Client: What is the target, and where is the site?

Consultant: It is the lipoyl-binding domain of mitochondrial glycine cleavage system H protein 3 from Arabidopsis thaliana. The site is mostly strands and loops, mixing glutamates with hydrophobic side chains. All structures and outcomes here are computed predictions, unverified by measurement.

Client: The target sequence is: VATIGITDHAQDHLGEVVFVELPEANSSVSKEKSFGAVESVKATSEILSPISGEVIEVNTKLTESPGLINSSPYEDGWMIKVK

The starting binder, a nanobody, is: QVQLVESGGALVQPGGSLRLSCAASGFTLSTYNVRWYRQAPGKEREWVAAIFFPDNRPTYEDSVKGRFTISRDDARNTVYLQMNSLKPEDTAVYYCAAREYKLRGGKYGPSLEEHWGQGTQVTVSS

Computed backbone of the complex, before any changes:
């Protein structure tokens, strides 16, 4: 099981995140294909998957608290889990 | 026909002020997040400021904080960028872009479409 999010470097370049769109659980993601989107103060960006697999968990906290991507990119700011 | 049109760009002296306008026609700007960008010759386009629906919260790139003010006038279907204390490094073509922020499944989120203006030239020089 892989946990997918963005790096500290990437969140810093994005700026303040205000919205996250994530896939549904039990959906599929494909390597180098978009699985969602992030809107920051600067722009809206698609999120590409580093791997292919089935989404088994989605971090629904990001729907209410998208700033977790900025403040906790490696702990609370994870996006999806893939098997 | 959907259009965004920037206006107000001019040649000004250092320390001067300009107000840029981003006027929408063919759609209502009041439910859109609006961002200003600028692009100087030979550089990548960079974000300058944004104003967000529904709370009209402004945000600014660090180098323009305290000097630039973004605002929204829904009655005129226009977003403004007031630029004070202008410096030579502010010289650029300024673009506005708008993306609708709609309710989807009970939450606000961006639409897929983004509208761009053609740009307005700001030159700060003695």
């Amino acid at each position: 099981v892989a946990t997918i999010g963005i790096t500290d470097h990437a969140q810093d370049h994005l700026g303040e995140v205000v919205f996250v769109e994530l896939p549904e659980a039990n959906s599929s993601v494909s390597k180098e294909k978009s699985f969602g989107a992030v809107e920051s103060v600067k722009a809206t960006s698609e999120i590409l998957s580093p791997i292919s697999g089935e989404v088994i968990e989605v971090n629904t906290k990001l729907t209410e608290s998208p700033g977790l991507i900025n403040s906790s990119p490696y702990e609370d700011g994870w996006m999806i889990k893939v098997k | 026909q959907v259009q965004l049109v920037e206006s107000g760009g001019a040649l000004v002296q250092p320390g001067g002020s300009l107000r840029l306008s981003c006027a929408a026609s063919g759609f209502t700007l009041s439910t859109y997040n609006v961002r200003w960008y600028r692009q100087a010759p030979g550089k990548e386009r960079e974000w300058v400021a944004a104003i967000f629906f529904p709370d009209n919260r402004p945000t600014y790139e660090d180098s323009v904080k305290g000097r630039f003010t973004i605002s929204r006038d829904d009655a005129r279907n226009t977003v403004y960028l007031q630029m004070n204390s202008l410096k030579p490094e502010d010289t650029a073509v300024y673009y506005c872009a708008a993306r609708e922020y709609k309710l989807r499944g009970g939450k606000y989120g961006p639409s897929l479409e983004e509208h761009w203006g053609q740009g307005t030239q700001v030159t700060v020089s003695s």

Consultant: Numbering runs sequentially along each chain, not by an antibody scheme. Each variant is compared with its parent, the best design so far.

Client: Does lysine in place of Glu113, in the binder's CDR3, weaken the interaction?

Consultant: No, predicted binding is essentially unaffected, so the parent stays. Neither side chain holds a target contact, which may explain why reversing the charge matters little here.

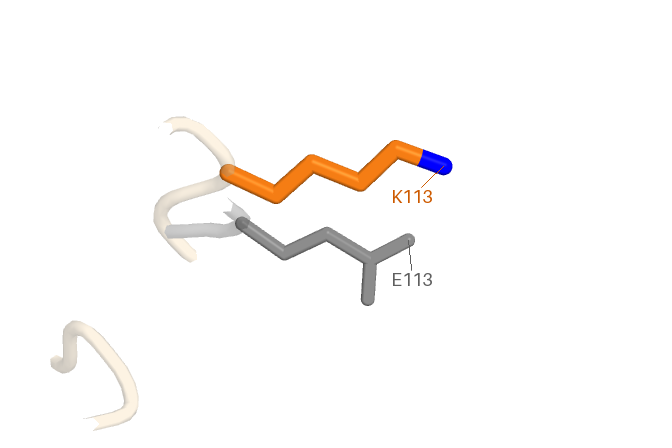
Lysine in place of Glu113, with the old side chain gray and the new orange; target residues, blue in close-ups, are too distant to appear. Dashes in these pictures mark polar contacts in a single prediction; the discussion ignores those that don't recur across predictions.

Client: How do you rate aspartate in place of Asn33, in CDR1?

Consultant: Harmful, the predictions say, and it is dropped. Asn33 hydrogen-bonds to target Glu39, whereas the variant cannot be placed reliably on the target. Repulsion between the two carboxylates is a plausible cost.

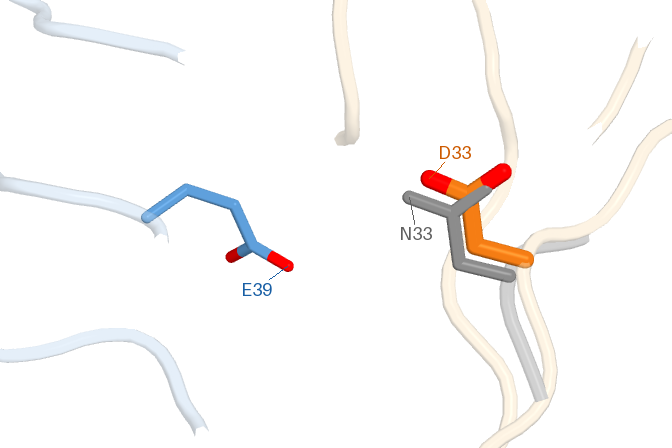
Aspartate in place of Asn33, with target Glu39.

Client: True or false: serine in place of Arg99 and leucine in place of Tyr101, both in CDR3, would boost affinity.

Consultant: True, predicted affinity rises slightly, and this becomes the parent. Arg99's hydrogen bond and packing with target Thr44 disappear, as does Tyr101's faint contact with target Val18, Phe19 and Glu39. Neither newcomer makes a steady contact, but binder Arg104, Pro110 and Leu112 now rest against target Glu21, Thr44 and Glu46, respectively. Smaller side chains may let the loop settle.

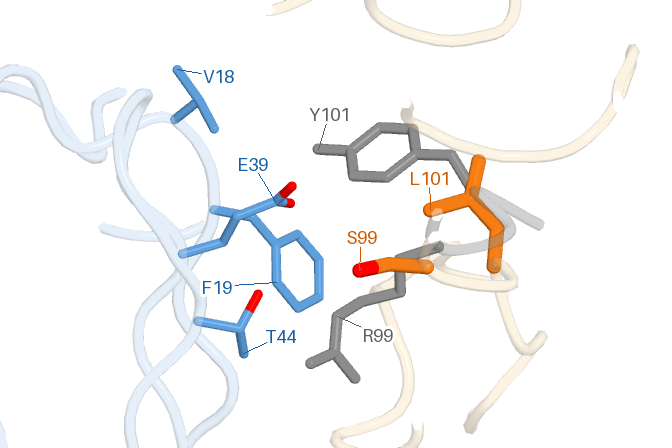
Serine in place of Arg99 and leucine in place of Tyr101, with target Val18, Phe19, Glu39 and Thr44.

Client: Does binding weaken with aspartate in place of Asn33, tyrosine in place of Leu101 and valine in place of CDR3's Lys102?

Consultant: No, it is predicted to stay about level, and the parent remains. Asp33 trades a hydrogen bond for a like charge beside target Glu39, but Tyr101 hydrogen-bonds to that glutamate, perhaps compensating. Position 102 has no lasting contact either way.

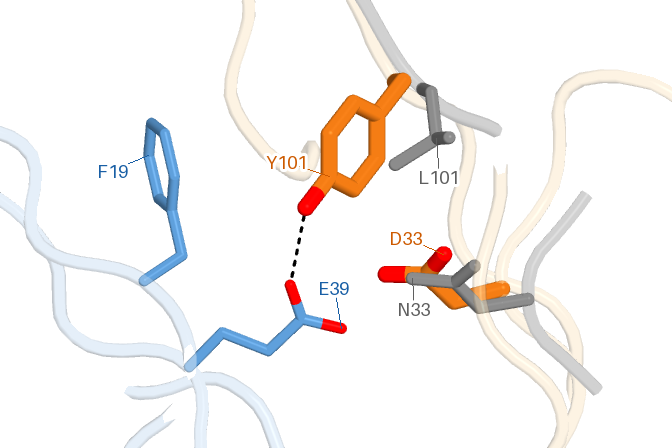
Aspartate in place of Asn33 and tyrosine in place of Leu101, with target Phe19 and Glu39.

Client: Rate arginine in place of Asn33 with valine in place of Phe52, in CDR2.

Consultant: Most likely neutral for predicted binding, so neither is kept. Arg33 forms a salt bridge with target Glu39 where asparagine offers a hydrogen bond, and Val52 touches target Val18 and Val41 as phenylalanine does. The contacts do not explain why the added charge pair brings no net gain.

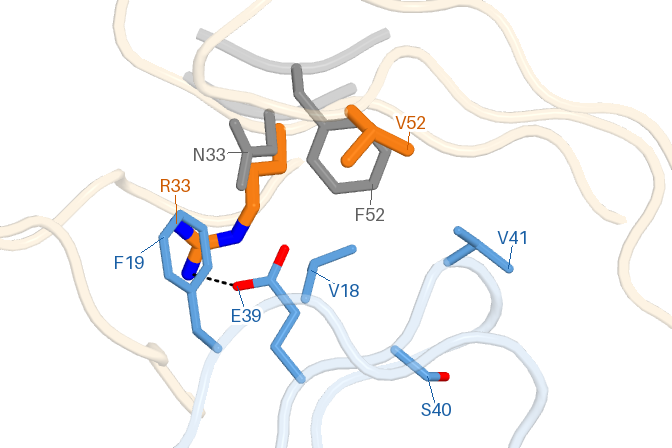
Arginine in place of Asn33 and valine in place of Phe52, with target Val18, Glu39 and Val41.

Client: True or false: affinity would rise with phenylalanine in place of Arg35, tyrosine in place of Arg57 and tyrosine in place of Gly109, one in each CDR.

Consultant: False; predicted affinity falls sharply, and the parent stands. In the parent, Arg35 forms a salt bridge with target Glu39 and hydrogen-bonds to the backbone of target Ser40 and Val41. Arg57 pairs with target Glu16, and Gly109 grazes target Phe19. The variant has no dependable binding arrangement. Losing two positive charges could hurt, but no single replacement can be blamed.

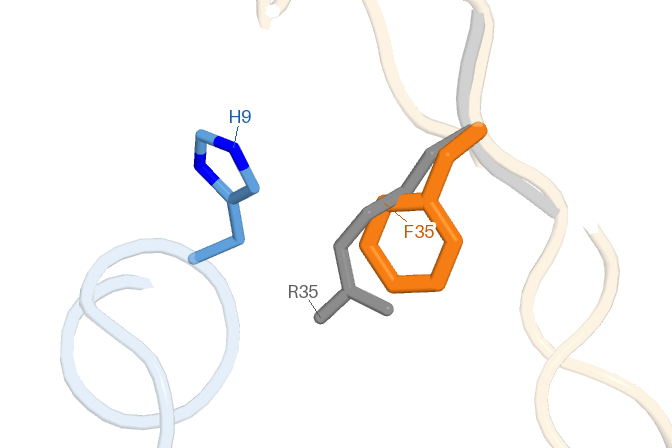
Phenylalanine in place of Arg35, with target His9 and the old binder overlaid on the new pose.

Client: Do arginine in place of CDR2's Pro58 and proline in place of Glu113 weaken the interaction?

Consultant: Yes, the modelled interaction weakens, and both are discarded. Neither position steadily touches the target before or after. Elsewhere, binder Phe52 loses target Val18, while binder Lys107 gains a salt bridge with target Glu64. These mixed changes give no clear explanation, though removing and adding prolines could reshape the loops.

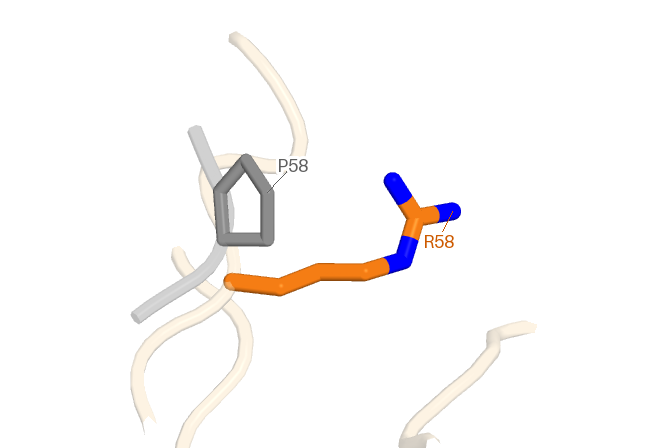
Arginine in place of Pro58, with no target residue near enough to draw.

Client: Rate phenylalanine in place of Arg35 with methionine in place of CDR3's Tyr108.

Consultant: Very harmful, by the predictions, so the parent stays. No reliable pose emerges. Tyr108 only brushes target Phe19, whereas Arg35 makes polar bonds that phenylalanine cannot. Both variants carrying Phe35 fare badly, which implicates it without isolating it.

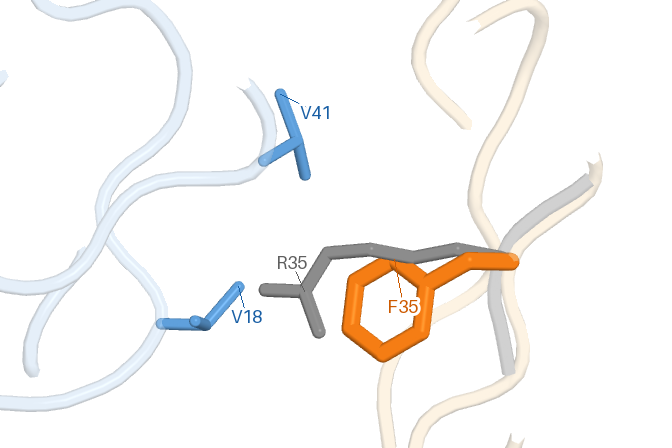
Phenylalanine in place of Arg35, with target Val18 and Val41 and the old binder overlaid on the new pose.

Client: True or false: arginine in place of Lys102, histidine in place of Lys107 and glycine in place of Leu112, all in CDR3, would boost affinity.

Consultant: False; predicted affinity stays level, and the parent is retained. The pose shifts, position 107 moves from target Thr63 to Pro23, and Arg102 finds no steady partner. Gly112 lacks leucine's packing against target Thr44 and Glu46, and salt bridges to target Glu16 and Glu21 vanish. New contacts from binder Leu101 to target Phe19 and Ala37 may offset this.

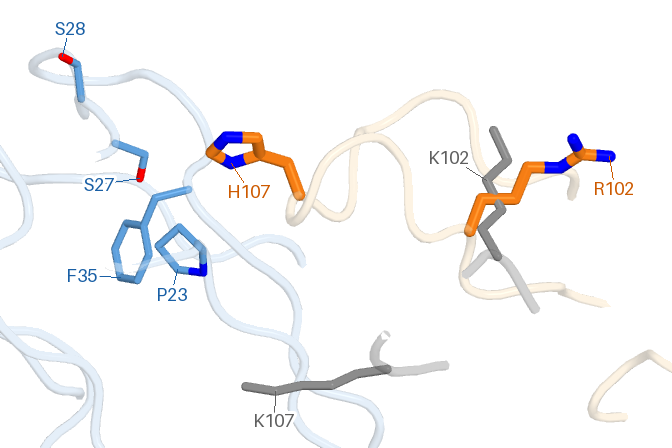
Histidine in place of Lys107 and arginine in place of Lys102, with target Pro23, Ser27 and Phe35 and the old binder overlaid on the new pose.

Client: Does histidine in place of Lys107 alone weaken the interaction?

Consultant: No, the predicted interaction tightens, making this the parent. The binder shifts, and position 107 leaves target Thr63 for Ser27. Binder Arg35 gains hydrogen bonds to target Thr44 and the Ala43 backbone, and binder Leu101 meets target Ala37. Salt bridges to target Glu39 and Glu16 are lost, so the benefit may lie in the overall fit.

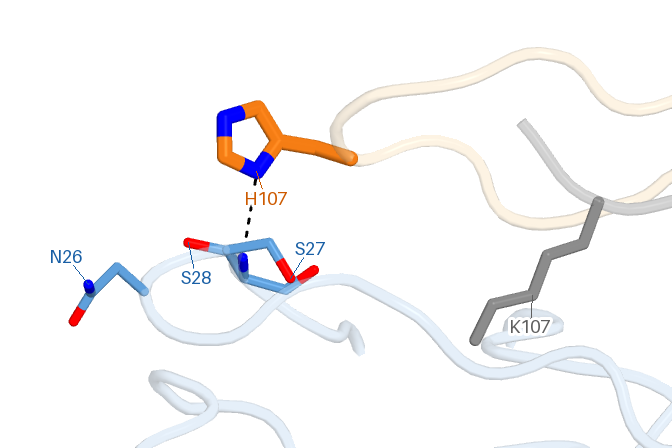
Histidine in place of Lys107, with target Asn26, Ser27 and Ser28 and the old binder overlaid on the new pose.

Client: Rate leucine in place of Phe52, arginine in place of Lys102 and valine in place of Gly109.

Consultant: Neutral is the expectation, so the parent stays. Leu52 keeps the contacts with target Val18 and Val41. Positions 102 and 109, previously free or nearly so, reach target Glu21 through a salt bridge and packing, respectively. In the shifted pose, binder Arg35 regains target Glu39 but loses its hydrogen bonds to target Ala43 and Thr44. Gains and losses may cancel.

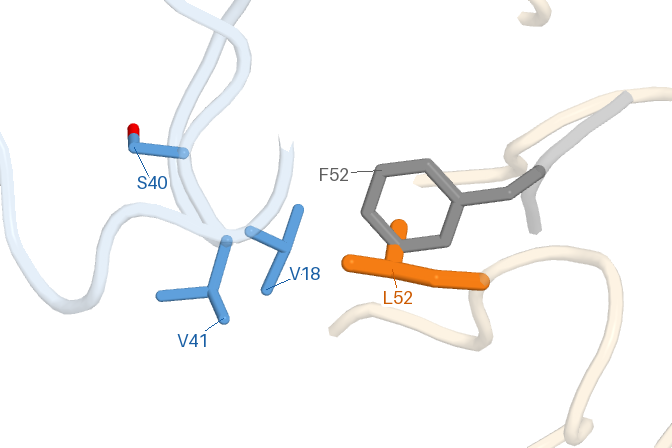
Leucine in place of Phe52, with target Val18, Ser40 and Val41.

Client: True or false: aspartate in place of Asn33, tyrosine in place of Leu101 and lysine in place of His107 would raise affinity.

Consultant: False; computed affinity drops, and none is kept. The pose shifts, with position 107 leaving target Ser27 for Phe19 and Glu21. Leu101's packing against target Phe19, Ala37, Glu39 and Thr44 disappears. Asp33 again puts a like charge beside target Glu39, this time without a hydrogen bond from Tyr101. Any of these could contribute.

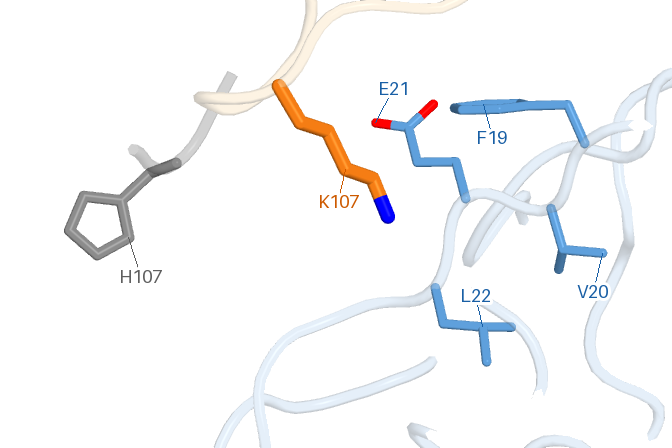
Lysine in place of His107, with target Phe19 and Glu21 and the old binder overlaid on the new pose.

Client: Does binding weaken with arginine in place of Lys102, valine in place of Gly109 and lysine in place of Glu113?

Consultant: No, it is predicted to tighten, and this becomes the parent. Arg102 forms a salt bridge with target Glu21 that lysine lacks, and position 109 moves from skimming target Ser34 and Phe35 to lying against that glutamate. As the pose shifts, binder Arg35 recovers its salt bridge with target Glu39. The earlier, neutral variant with Arg102 and Val109 has Leu52 and Glu113, so keeping Phe52, adding Lys113 or both apparently matter. Lys113 has no steady contact, though its charge may suit this acidic surface.

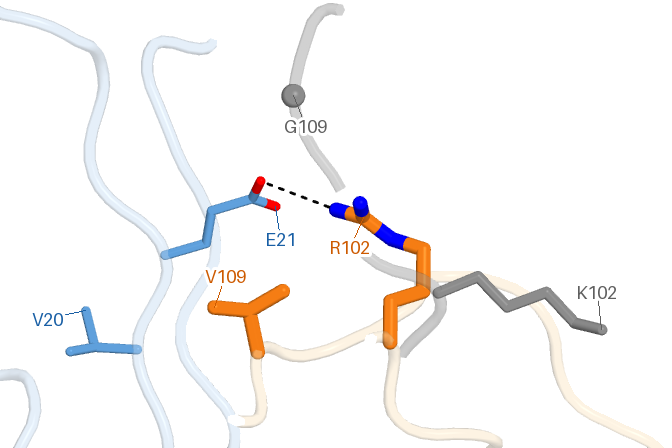
Valine in place of Gly109 and arginine in place of Lys102, with target Val20 and Glu21 and the old binder overlaid on the new pose.

Client: Rate valine in place of Arg102, arginine in place of His107 and alanine in place of Val109.

Consultant: Very harmful to predicted binding, so the parent stays. Val102 loses the salt bridge with target Glu21, Ala109 leaves that glutamate for target Phe19, and Arg107 scarcely reaches target Thr63, where histidine sits in the parent. Loosening the hold on Glu21 is a plausible cause, though the replacements cannot be separated.

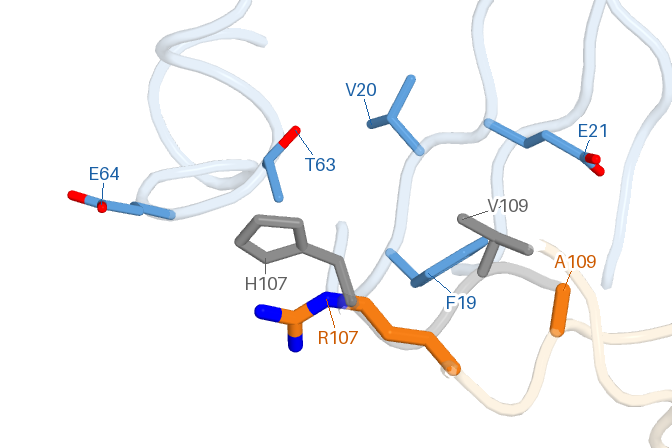
Alanine in place of Val109 and arginine in place of His107, with target Phe19, Glu21 and Thr63.

Client: Which design is best overall?

Consultant: The one carrying Ser99, Leu101, Arg102, His107, Val109 and Lys113. It is predicted to bind far better than the start, with moderate confidence in its interface. Its sequence is: QVQLVESGGALVQPGGSLRLSCAASGFTLSTYNVRWYRQAPGKEREWVAAIFFPDNRPTYEDSVKGRFTISRDDARNTVYLQMNSLKPEDTAVYYCAASELRLRGGHYVPSLKEHWGQGTQVTVSS

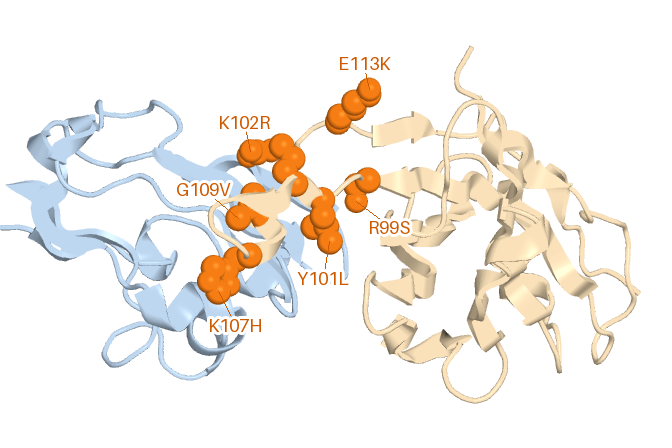
The final complex, with the target pale blue, the binder pale orange and side chains that differ from the start as orange spheres.

Client: What does this target want from a binder?

Consultant: The predictions favor positive charges and hydrogen-bond donors facing its glutamates. Binder Arg35, Asn33 and Ser99 meet target Glu39, binder Arg57 meets target Glu16, and binder Arg102 and Arg104 meet target Glu21.

They also favor hydrophobic side chains alongside: binder Trp47 and Phe52 around target Val41, binder Leu101, Tyr108 and Pro110 over target Phe19, and binder Val109 against target Glu21. Histidine is preferred to lysine at binder position 107, the only gain traced to a single replacement.

In the binder, they argue against aspartate at 33 and, from combined replacements only, against phenylalanine at 35, arginine at 58 with proline at 113, and giving up Arg102, His107 and Val109 together.